# Substitutions in a nanobody against an NADP-dependent oxidoreductase domain-containing protein from Clostridia

The target was an NADP-dependent oxidoreductase domain-containing protein from Clostridia.

Target sequence: MNEKKFGFGCMRMPVMEPGNQTSFDYDKIEKLFDTFLERGFTYFDTAYTYHGYHAEEAVKKALVERHPRDSFELATKMPLRDFKDEEDLEKIFNEQLNNCGVKYFDFYLLHNMGHNVYAKCEKFHAFSFVQKKKSEGYIKNVGMSFHDVPALLEEILKKYGDCIDFLQLQINYIDWEQPNVQSRKCLEIANKYNKPVIVMEPCKGGTLINVPEAALSLMKGYNSEAWVMYKRSN

Starting nanobody sequence: QVQLVESGGGLVQAGGSLRLSCAASGFTFNTGKAYWYRQAPGKEREWVAAIIFVLRRTEYADSVKGRFTISRDNAKNTVYLQMNSLKPEDTAVYYCYVFKGTSYWGQGTQVTVSA

A model of the two together, with the target as the first chain:
């Protein structure tokens, strides 16, 4: 693995009023996004639920409306945990295209995959839905953010691996020399099924965004592409 | 172009009920999200309730959960906050809020809960 890839996480964008997660500080956000692109990075990660359900719209205003569509890669996530029926798939997907101001997503994730979300995916046929959207050109890469035991990950990939292009995993970066056993096993399963991994790392205190050298060394050993998301506190 | 008009505030004794209304123009309460906030004297504005229309999901601050209910009436393009079991600490100016490219606030309606 000879190239480091970094992404911008949009869960903690600057706000004007601490008690109002939708009071976006667009001047600061635009400067952060412009600097990130100027440094040669292109991956932006948002979700339907971030910033009181308005992060996608802030990304539209601060990124999509201000930069050529082919100059960045946009990831967002389907909030399946909150779904009540199968009609929610189409309604929310179309809302997300409008919220972001895009005609397609470079990356689209089934959010918070685990036992409960997996059951909803099967009940509402979410895997076939996202594959249909991919075949229609609305999604370039289908993924899932995974937050459960390794045995479940392998079950999902065994049954639905042909539908999944990549995984997003959280690794505890405080102990980068020794990820917990669950994180390591999930990385091994991803490699077994040839799934590229995006590593989602919470920064301590949400301050400076630097990737620890130990985290980069861990990813080198797993023959997968790694994106480390920046987190901003200011 | 979004305008929000709150009504229904007033003086009520502890344990009583009020229903606030938020009528909108330039925004339709059938997609997107709508919110109630409140601001007590000397305090910062705080979130109270939200409705996410497509998800048919409502959310509440812990301080009002079980007592307040947010709802909507599509025919009147109006969002409501039903406030039951009111307490003196619920005394505040209550604001309707939407986000459409930027923040839009109503002028607010005063709720005063007397002991």

The structures were computed, and so was the direction of every binding change; no measurement has confirmed either. Residues are numbered sequentially along each chain.

1. Modeling suggested that, upon Y35D, the binder gained a large amount of affinity for the target. Residue 35 lies in CDR1. Tyr35 had hydrogen-bonded to the target's Gly52 backbone and had both hydrogen-bonded to and packed against the target's His54; Asp35 kept only the hydrogen bond to His54. The whole pose shifted. Binder Gly32 gained a backbone hydrogen bond to target Glu95, Lys33 a salt bridge with Glu57, and Trp47 packing on Thr22, while contacts from Arg56, Glu59 and Phe99 were lost. A small acidic residue may simply suit the histidine better. Y35D was carried forward.

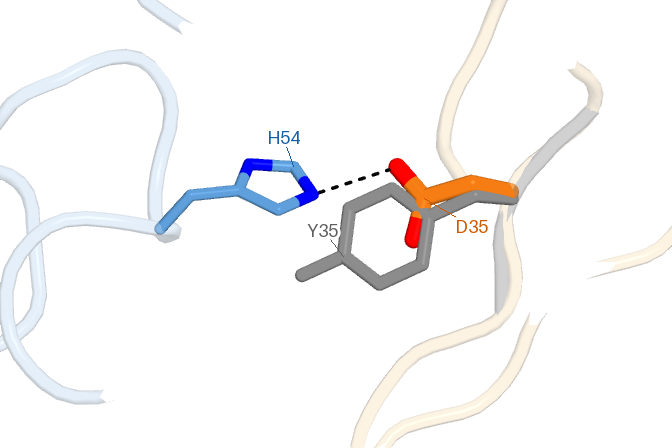
Y35D beside the target's His54, with the old side chain in gray, the new one in orange and the target's residue in blue. Dashes in these pictures mark polar contacts in a single prediction; the description keeps to bonds found in a majority of the models.

2. Engineered into the running best, the D35Y/T102S mutation was predicted to loosen binding to the target. Tyr35 regained its contacts with the target's Gly52 backbone and His54, and binder Tyr37 also hydrogen-bonded to His54. In CDR3, Thr102 had made only slight contact with target Lys60, and Ser102 made none that lasted. Elsewhere the binder lost the Lys33 salt bridge with Glu57, Trp47 packing on Thr22 and the Ser103 hydrogen bond to Lys61. Losing the acidic group next to His54 may have contributed, but the pair cannot be separated. The running best was unchanged.

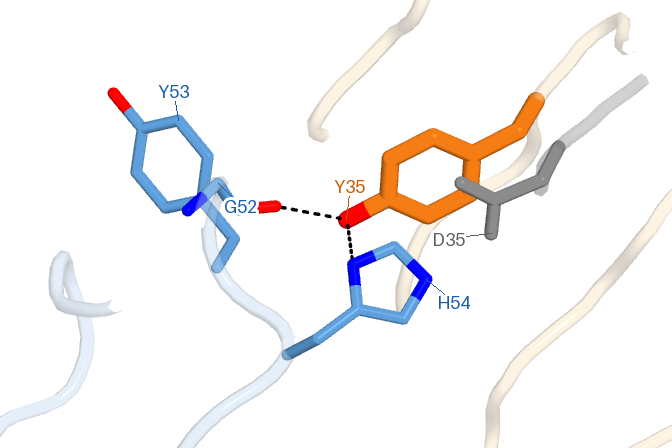
D35Y with the target's Gly52, Tyr53 and His54.

3. With K33R/I52L in place, the running best was predicted to be outperformed as a binder of the target. In CDR1, Arg33 kept the hydrogen bond to the target's Tyr53 backbone, the salt bridge with Glu57 and the packing on His54. It added a hydrogen bond to His54 but no longer packed on Tyr53. In CDR2, Leu52 packed on target Tyr48 and Tyr53 just as Ile52 had. Binder Trp47 gained packing on His54, and Arg57 on Tyr53. Arginine can form more hydrogen bonds than lysine, which may have helped, though neither substitution was tested alone. Both were carried forward.

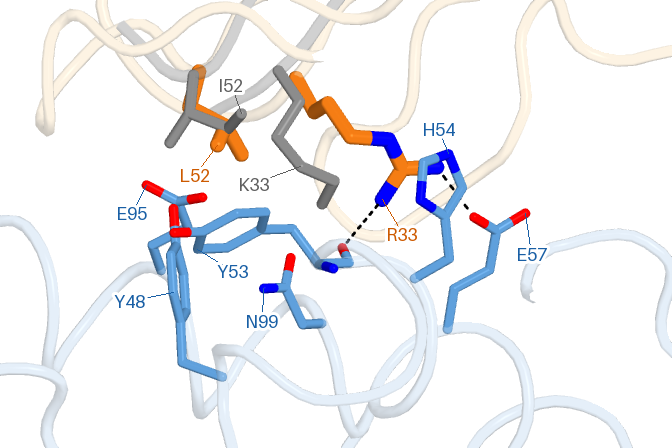
K33R and I52L with the target's Tyr48, Tyr53, His54, Glu57, Glu95 and Asn99.

4. Relative to the running best, L55R was predicted to weaken the association with the target severely. Leu55, in CDR2, had packed on the target's Tyr48, Asp82, Phe83 and Ile92. Arg55 exchanged Ile92 for Pro79 and formed a salt bridge with Asp82, yet neighboring Arg56 lost its packing on Lys84 and its salt bridges with Asp85 and Asp88. Binder Phe99 gained packing on Lys60 and Lys61. A likely reason is that a charged side chain fits poorly where a hydrophobic one had been packed. L55R was not kept.

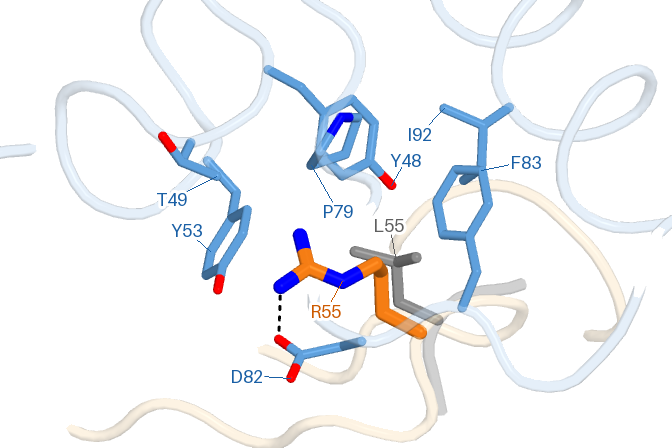
L55R with the target's Tyr48, Thr49, Tyr53, Pro79, Asp82, Phe83 and Ile92.

5. Carrying R33Q, the binder was probably a much weaker binder than the running best. Arg33 had bonded to the target's Tyr53 backbone and His54, packed on His54 and formed a salt bridge with Glu57. Gln33 only packed on Tyr53 and His54. Packing by binder Trp47 on His54 and by Arg57 on Tyr53 also disappeared. Glutamine is uncharged and cannot form a salt bridge with Glu57, which probably accounts for part of the loss. The running best stood.

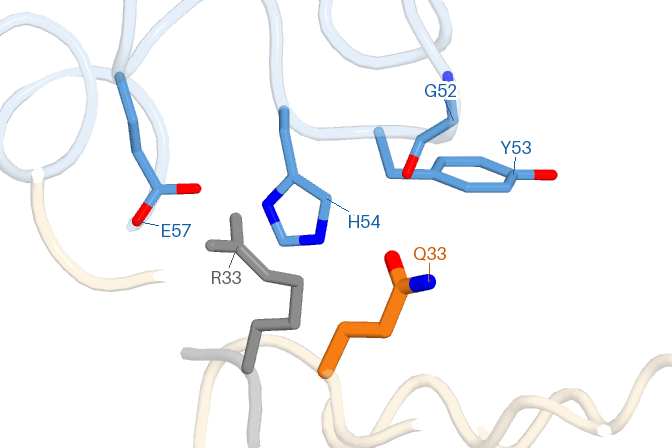
R33Q with the target's Gly52, Tyr53, His54 and Glu57.

6. Modeling suggested that, upon D35Y/L52G, the binder lost a great deal of affinity for the target. Asp35 had hydrogen-bonded to the target's His54, and Leu52 had packed on Tyr48 and Tyr53. The new complex was not modelled with confidence, so its contacts cannot be read. Glycine has no side chain with which to replace leucine's packing, a plausible contributor, but the two changes were made together. Neither was kept.

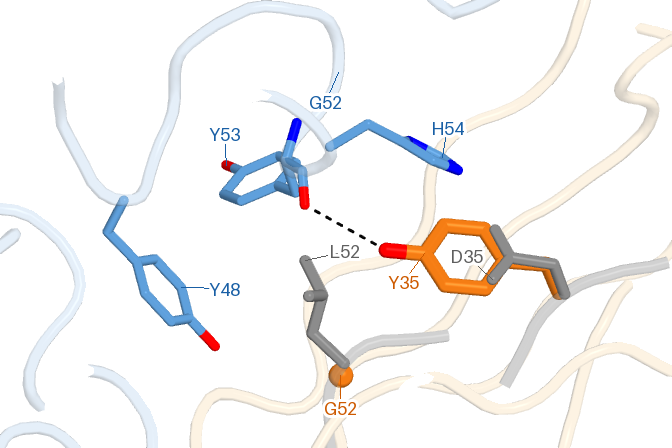
D35Y and L52G with the target's Tyr48, Gly52, Tyr53 and His54.

7. Engineered into the running best, the Y97F/G101F mutation was predicted to loosen binding to the target greatly. Both residues are in CDR3. Tyr97 had hydrogen-bonded to the target's Glu57 and Lys61 and packed on Glu57; Phe97 only grazed Glu57. Phe101 retained the backbone hydrogen bond to Lys60 and added packing on Asn98. Phenylalanine lacks tyrosine's hydroxyl, which may explain the missing hydrogen bonds, but the share of each substitution is unknown. The pair was set aside.

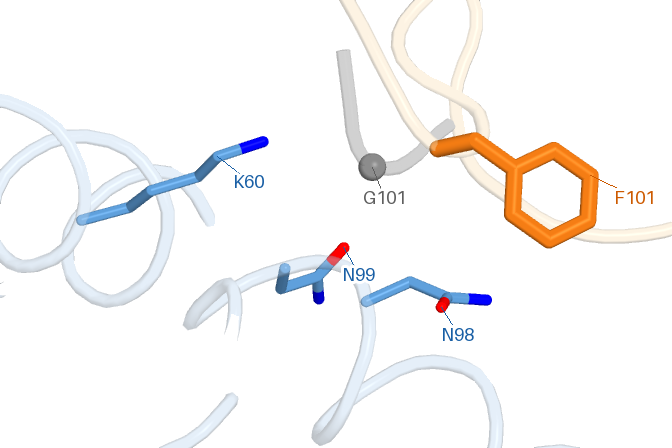
G101F with the target's Lys60, Asn98 and Asn99.

8. With G32T in place, the running best was predicted to remain the better binder of the target. Gly32, in CDR1, had made a backbone hydrogen bond to the target's Glu95; Thr32 lost it and kept only a glancing contact. Binder Phe99 gained packing on Lys60 and Lys61, while Arg57 lost its packing on Tyr53. The added bulk of threonine may have disturbed the close backbone contact. G32T was not carried forward.

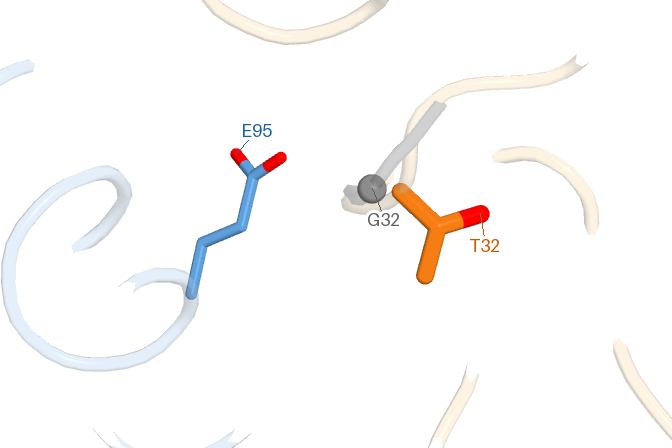
G32T with the target's Glu95.

9. Relative to the running best, G101L was predicted to weaken the association with the target. Leu101 preserved the backbone hydrogen bond to the target's Lys60 and gained packing on Asn98, and binder Phe99 gained packing on Lys60. With contacts only added, the interface does not explain the decline. One possibility is that any side chain is too bulky here. Gly101 was retained.

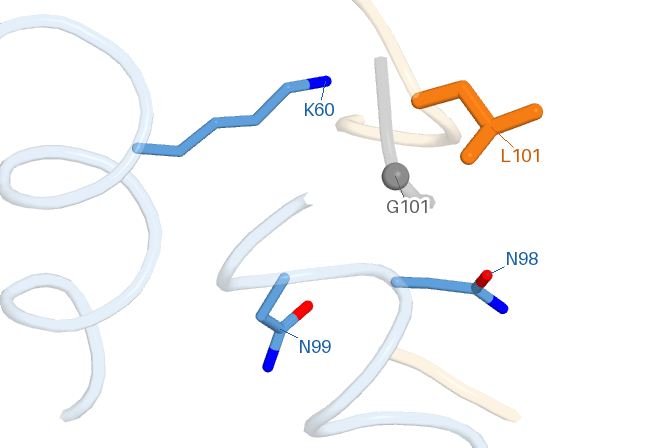
G101L with the target's Lys60, Asn98 and Asn99.

10. Carrying L55I/F99R, the binder was probably a far weaker binder than the running best. Ile55 still packed on the target's Asp82, Phe83 and Ile92 but exchanged Tyr48 for Tyr53. In CDR3, Phe99 had packed on Glu57 and Asn99; Arg99 packed on Glu57, formed a salt bridge with it and hydrogen-bonded to Asn99. Lost elsewhere were binder Gly32's bond to Glu95, Arg56's salt bridge with Asp88 and Arg57's packing on Asp82. The new charge pairing apparently did not compensate for these losses, and the pair leaves the cause open. Neither change was kept.

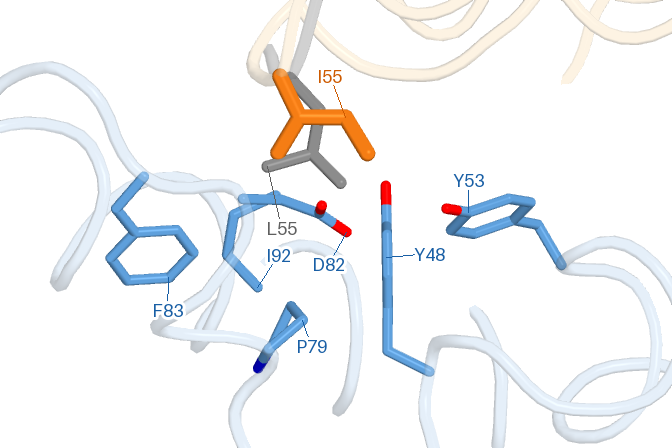
L55I with the target's Tyr48, Tyr53, Pro79, Asp82, Phe83 and Ile92.

11. Modeling suggested that, upon L55K, the binder lost much of its affinity for the target. Leu55 had packed on the target's Tyr48, Asp82, Phe83 and Ile92, but no reliable placement was obtained for the lysine variant. As with arginine at this position, a positive charge replaced a hydrophobic side chain, which is the likely problem. The running best kept Leu55.

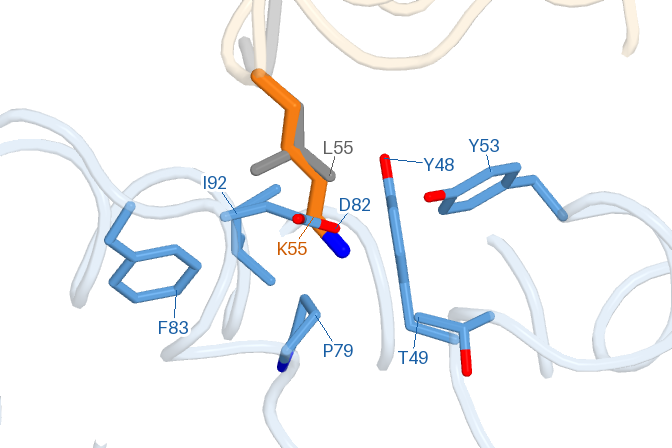
L55K, laid onto the earlier design's pose, with the target's Tyr48, Thr49, Tyr53, Pro79, Asp82, Phe83 and Ile92.

12. Engineered into the running best, the D35S/G101E mutation was predicted to loosen binding to the target markedly. Asp35 had hydrogen-bonded to the target's His54, whereas Ser35 made only marginal contact. Glu101 retained the backbone hydrogen bond to Lys60 but made no new contact. Serine lacks aspartate's negative charge, a possible factor, though this pair alone cannot assign the loss. Neither substitution was kept.

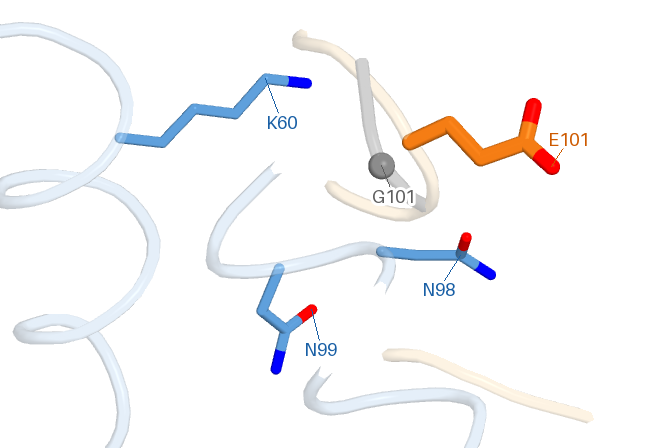
G101E with the target's Lys60, Asn98 and Asn99.

13. With D35S in place, the running best was predicted to remain the better binder of the target. Ser35 again lost the hydrogen bond to the target's His54 and barely reached it, with no other change in contacts. This isolates the serine: losing the acidic group probably carries a cost by itself. The drop was smaller than with G101E also present, which suggests that Glu101 added to the harm. Asp35 was retained.

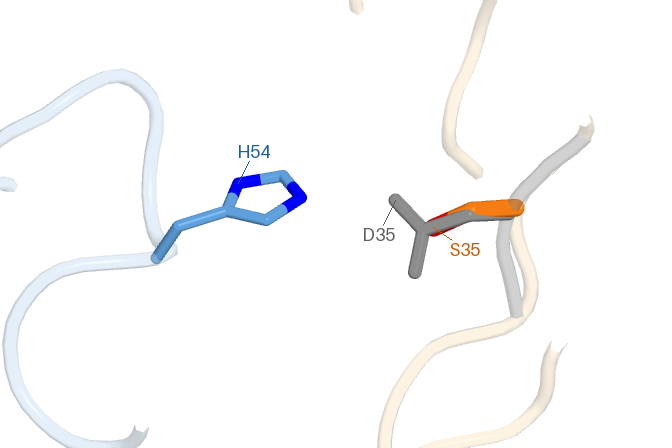
D35S with the target's His54.

14. Relative to the running best, F99N was predicted to leave the association with the target about the same. Phe99 had packed on the target's Glu57 and Asn99. The binder's new Asn99 packed on and hydrogen-bonded to Glu57 and made a backbone hydrogen bond to target Asn98, as did binder Gly101. Against this, Arg56 lost packing on Lys84 and a salt bridge with Asp88, and Arg57 lost packing on Asp82. The polar gains may have offset the losses. F99N was not carried forward.

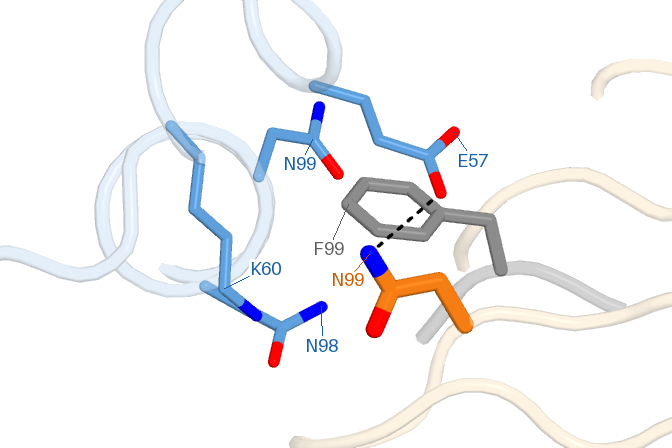
F99N with the target's Glu57, Lys60, Asn98 and Asn99.

15. Carrying V54P/F99D, the binder was probably a much weaker binder than the running best. In CDR2, Val54 had packed on the target's Asp88, Lys91 and Ile92; Phe99 had packed on Glu57 and Asn99. The model gave no dependable pose for the variant. Asp99 would bring a negative charge toward Glu57, a plausible source of repulsion, but Pro54 could equally be responsible. The pair was discarded.

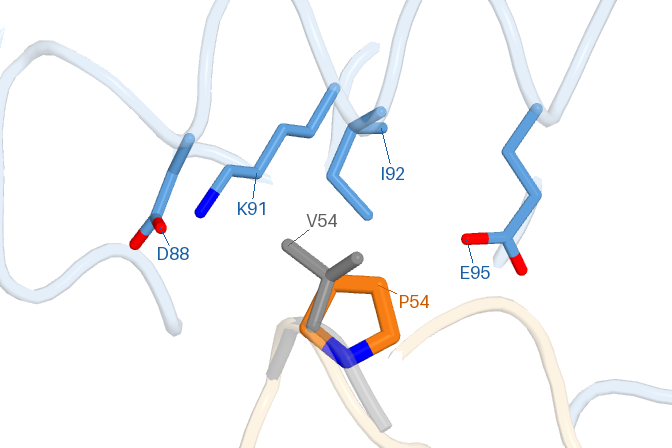
V54P, laid onto the earlier design's pose, with the target's Asp88, Lys91, Ile92 and Glu95.

16. Modeling suggested that, upon E59V, the binder roughly retained its affinity for the target. Glu59, in CDR2, had packed on the target's Tyr53, and Val59 did the same; the only listed loss was Arg56 packing on Lys84. Glutamate's charge had no partner here, so removing it probably cost little. The running best still carried Glu59.

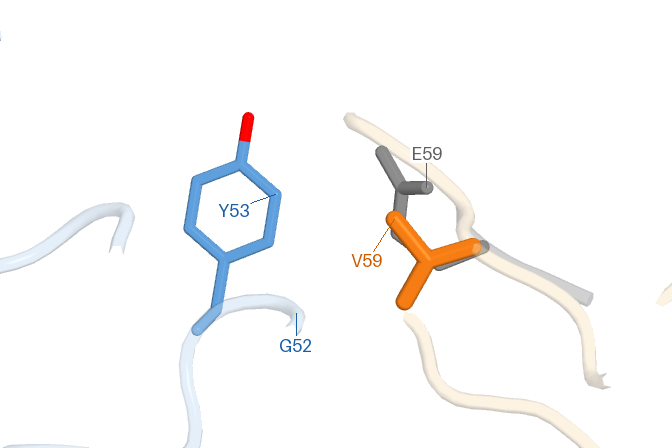
E59V with the target's Gly52 and Tyr53.

17. Engineered into the running best, the K100Q mutation was predicted to tighten binding to the target. Lys100, in CDR3, had no lasting target contact; Gln100 made a backbone hydrogen bond to the target's Asn98. Binder Thr31 gained a hydrogen bond to Glu95, and Asp35 gained packing on His54, while Val54 lost packing on Asp88. Removing an unpaired positive charge may have helped the loop settle. K100Q was carried forward.

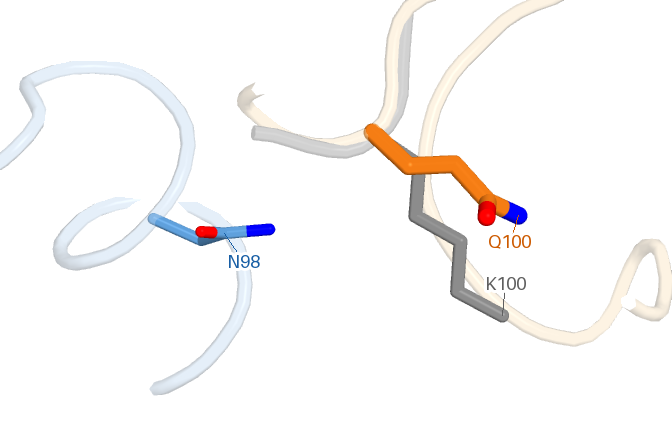
K100Q with the target's Asn98.

The overall best design combined K33R, Y35D, I52L and K100Q, and was predicted to bind far better than the starting nanobody.

Final nanobody sequence: QVQLVESGGGLVQAGGSLRLSCAASGFTFNTGRADWYRQAPGKEREWVAAILFVLRRTEYADSVKGRFTISRDNAKNTVYLQMNSLKPEDTAVYYCYVFQGTSYWGQGTQVTVSA

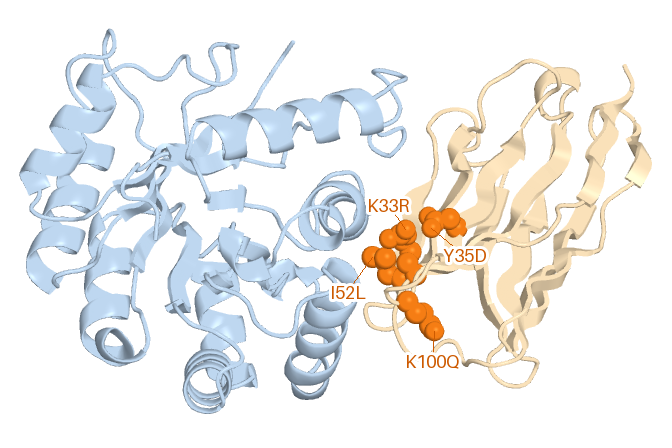
The whole final complex, with the target in pale blue, the binder in pale orange and the side chains that differ from the start as orange spheres.

## What this target favors in a binder

The predictions favor a short acidic residue at position 35, beside the target's His54: tyrosine and serine both fared worse. Position 33 calls for a positive charge facing Glu57. Glutamine failed there, while arginine's advantage over lysine remains tied to I52L. Position 55 needs an uncharged, hydrophobic side chain against Tyr48, Phe83 and Ile92; leucine served, and isoleucine was never tested alone. Hydrophobic residues also appear suitable at 52 and 54, though the evidence against glycine and proline comes from paired changes.

Glycine is favored at 32 and 101, where larger residues accompanied losses, and leucine at 101 did so alone. Tyrosine at 97 probably matters for its hydroxyl, again with doubt from a paired change. Glutamine was preferred to lysine at 100. Positions 59 and 99 tolerated valine and asparagine respectively, although charged residues at 99 appeared only in failed pairs. Above all, the predictions advise against placing a positive charge at 55 or removing the one at 33.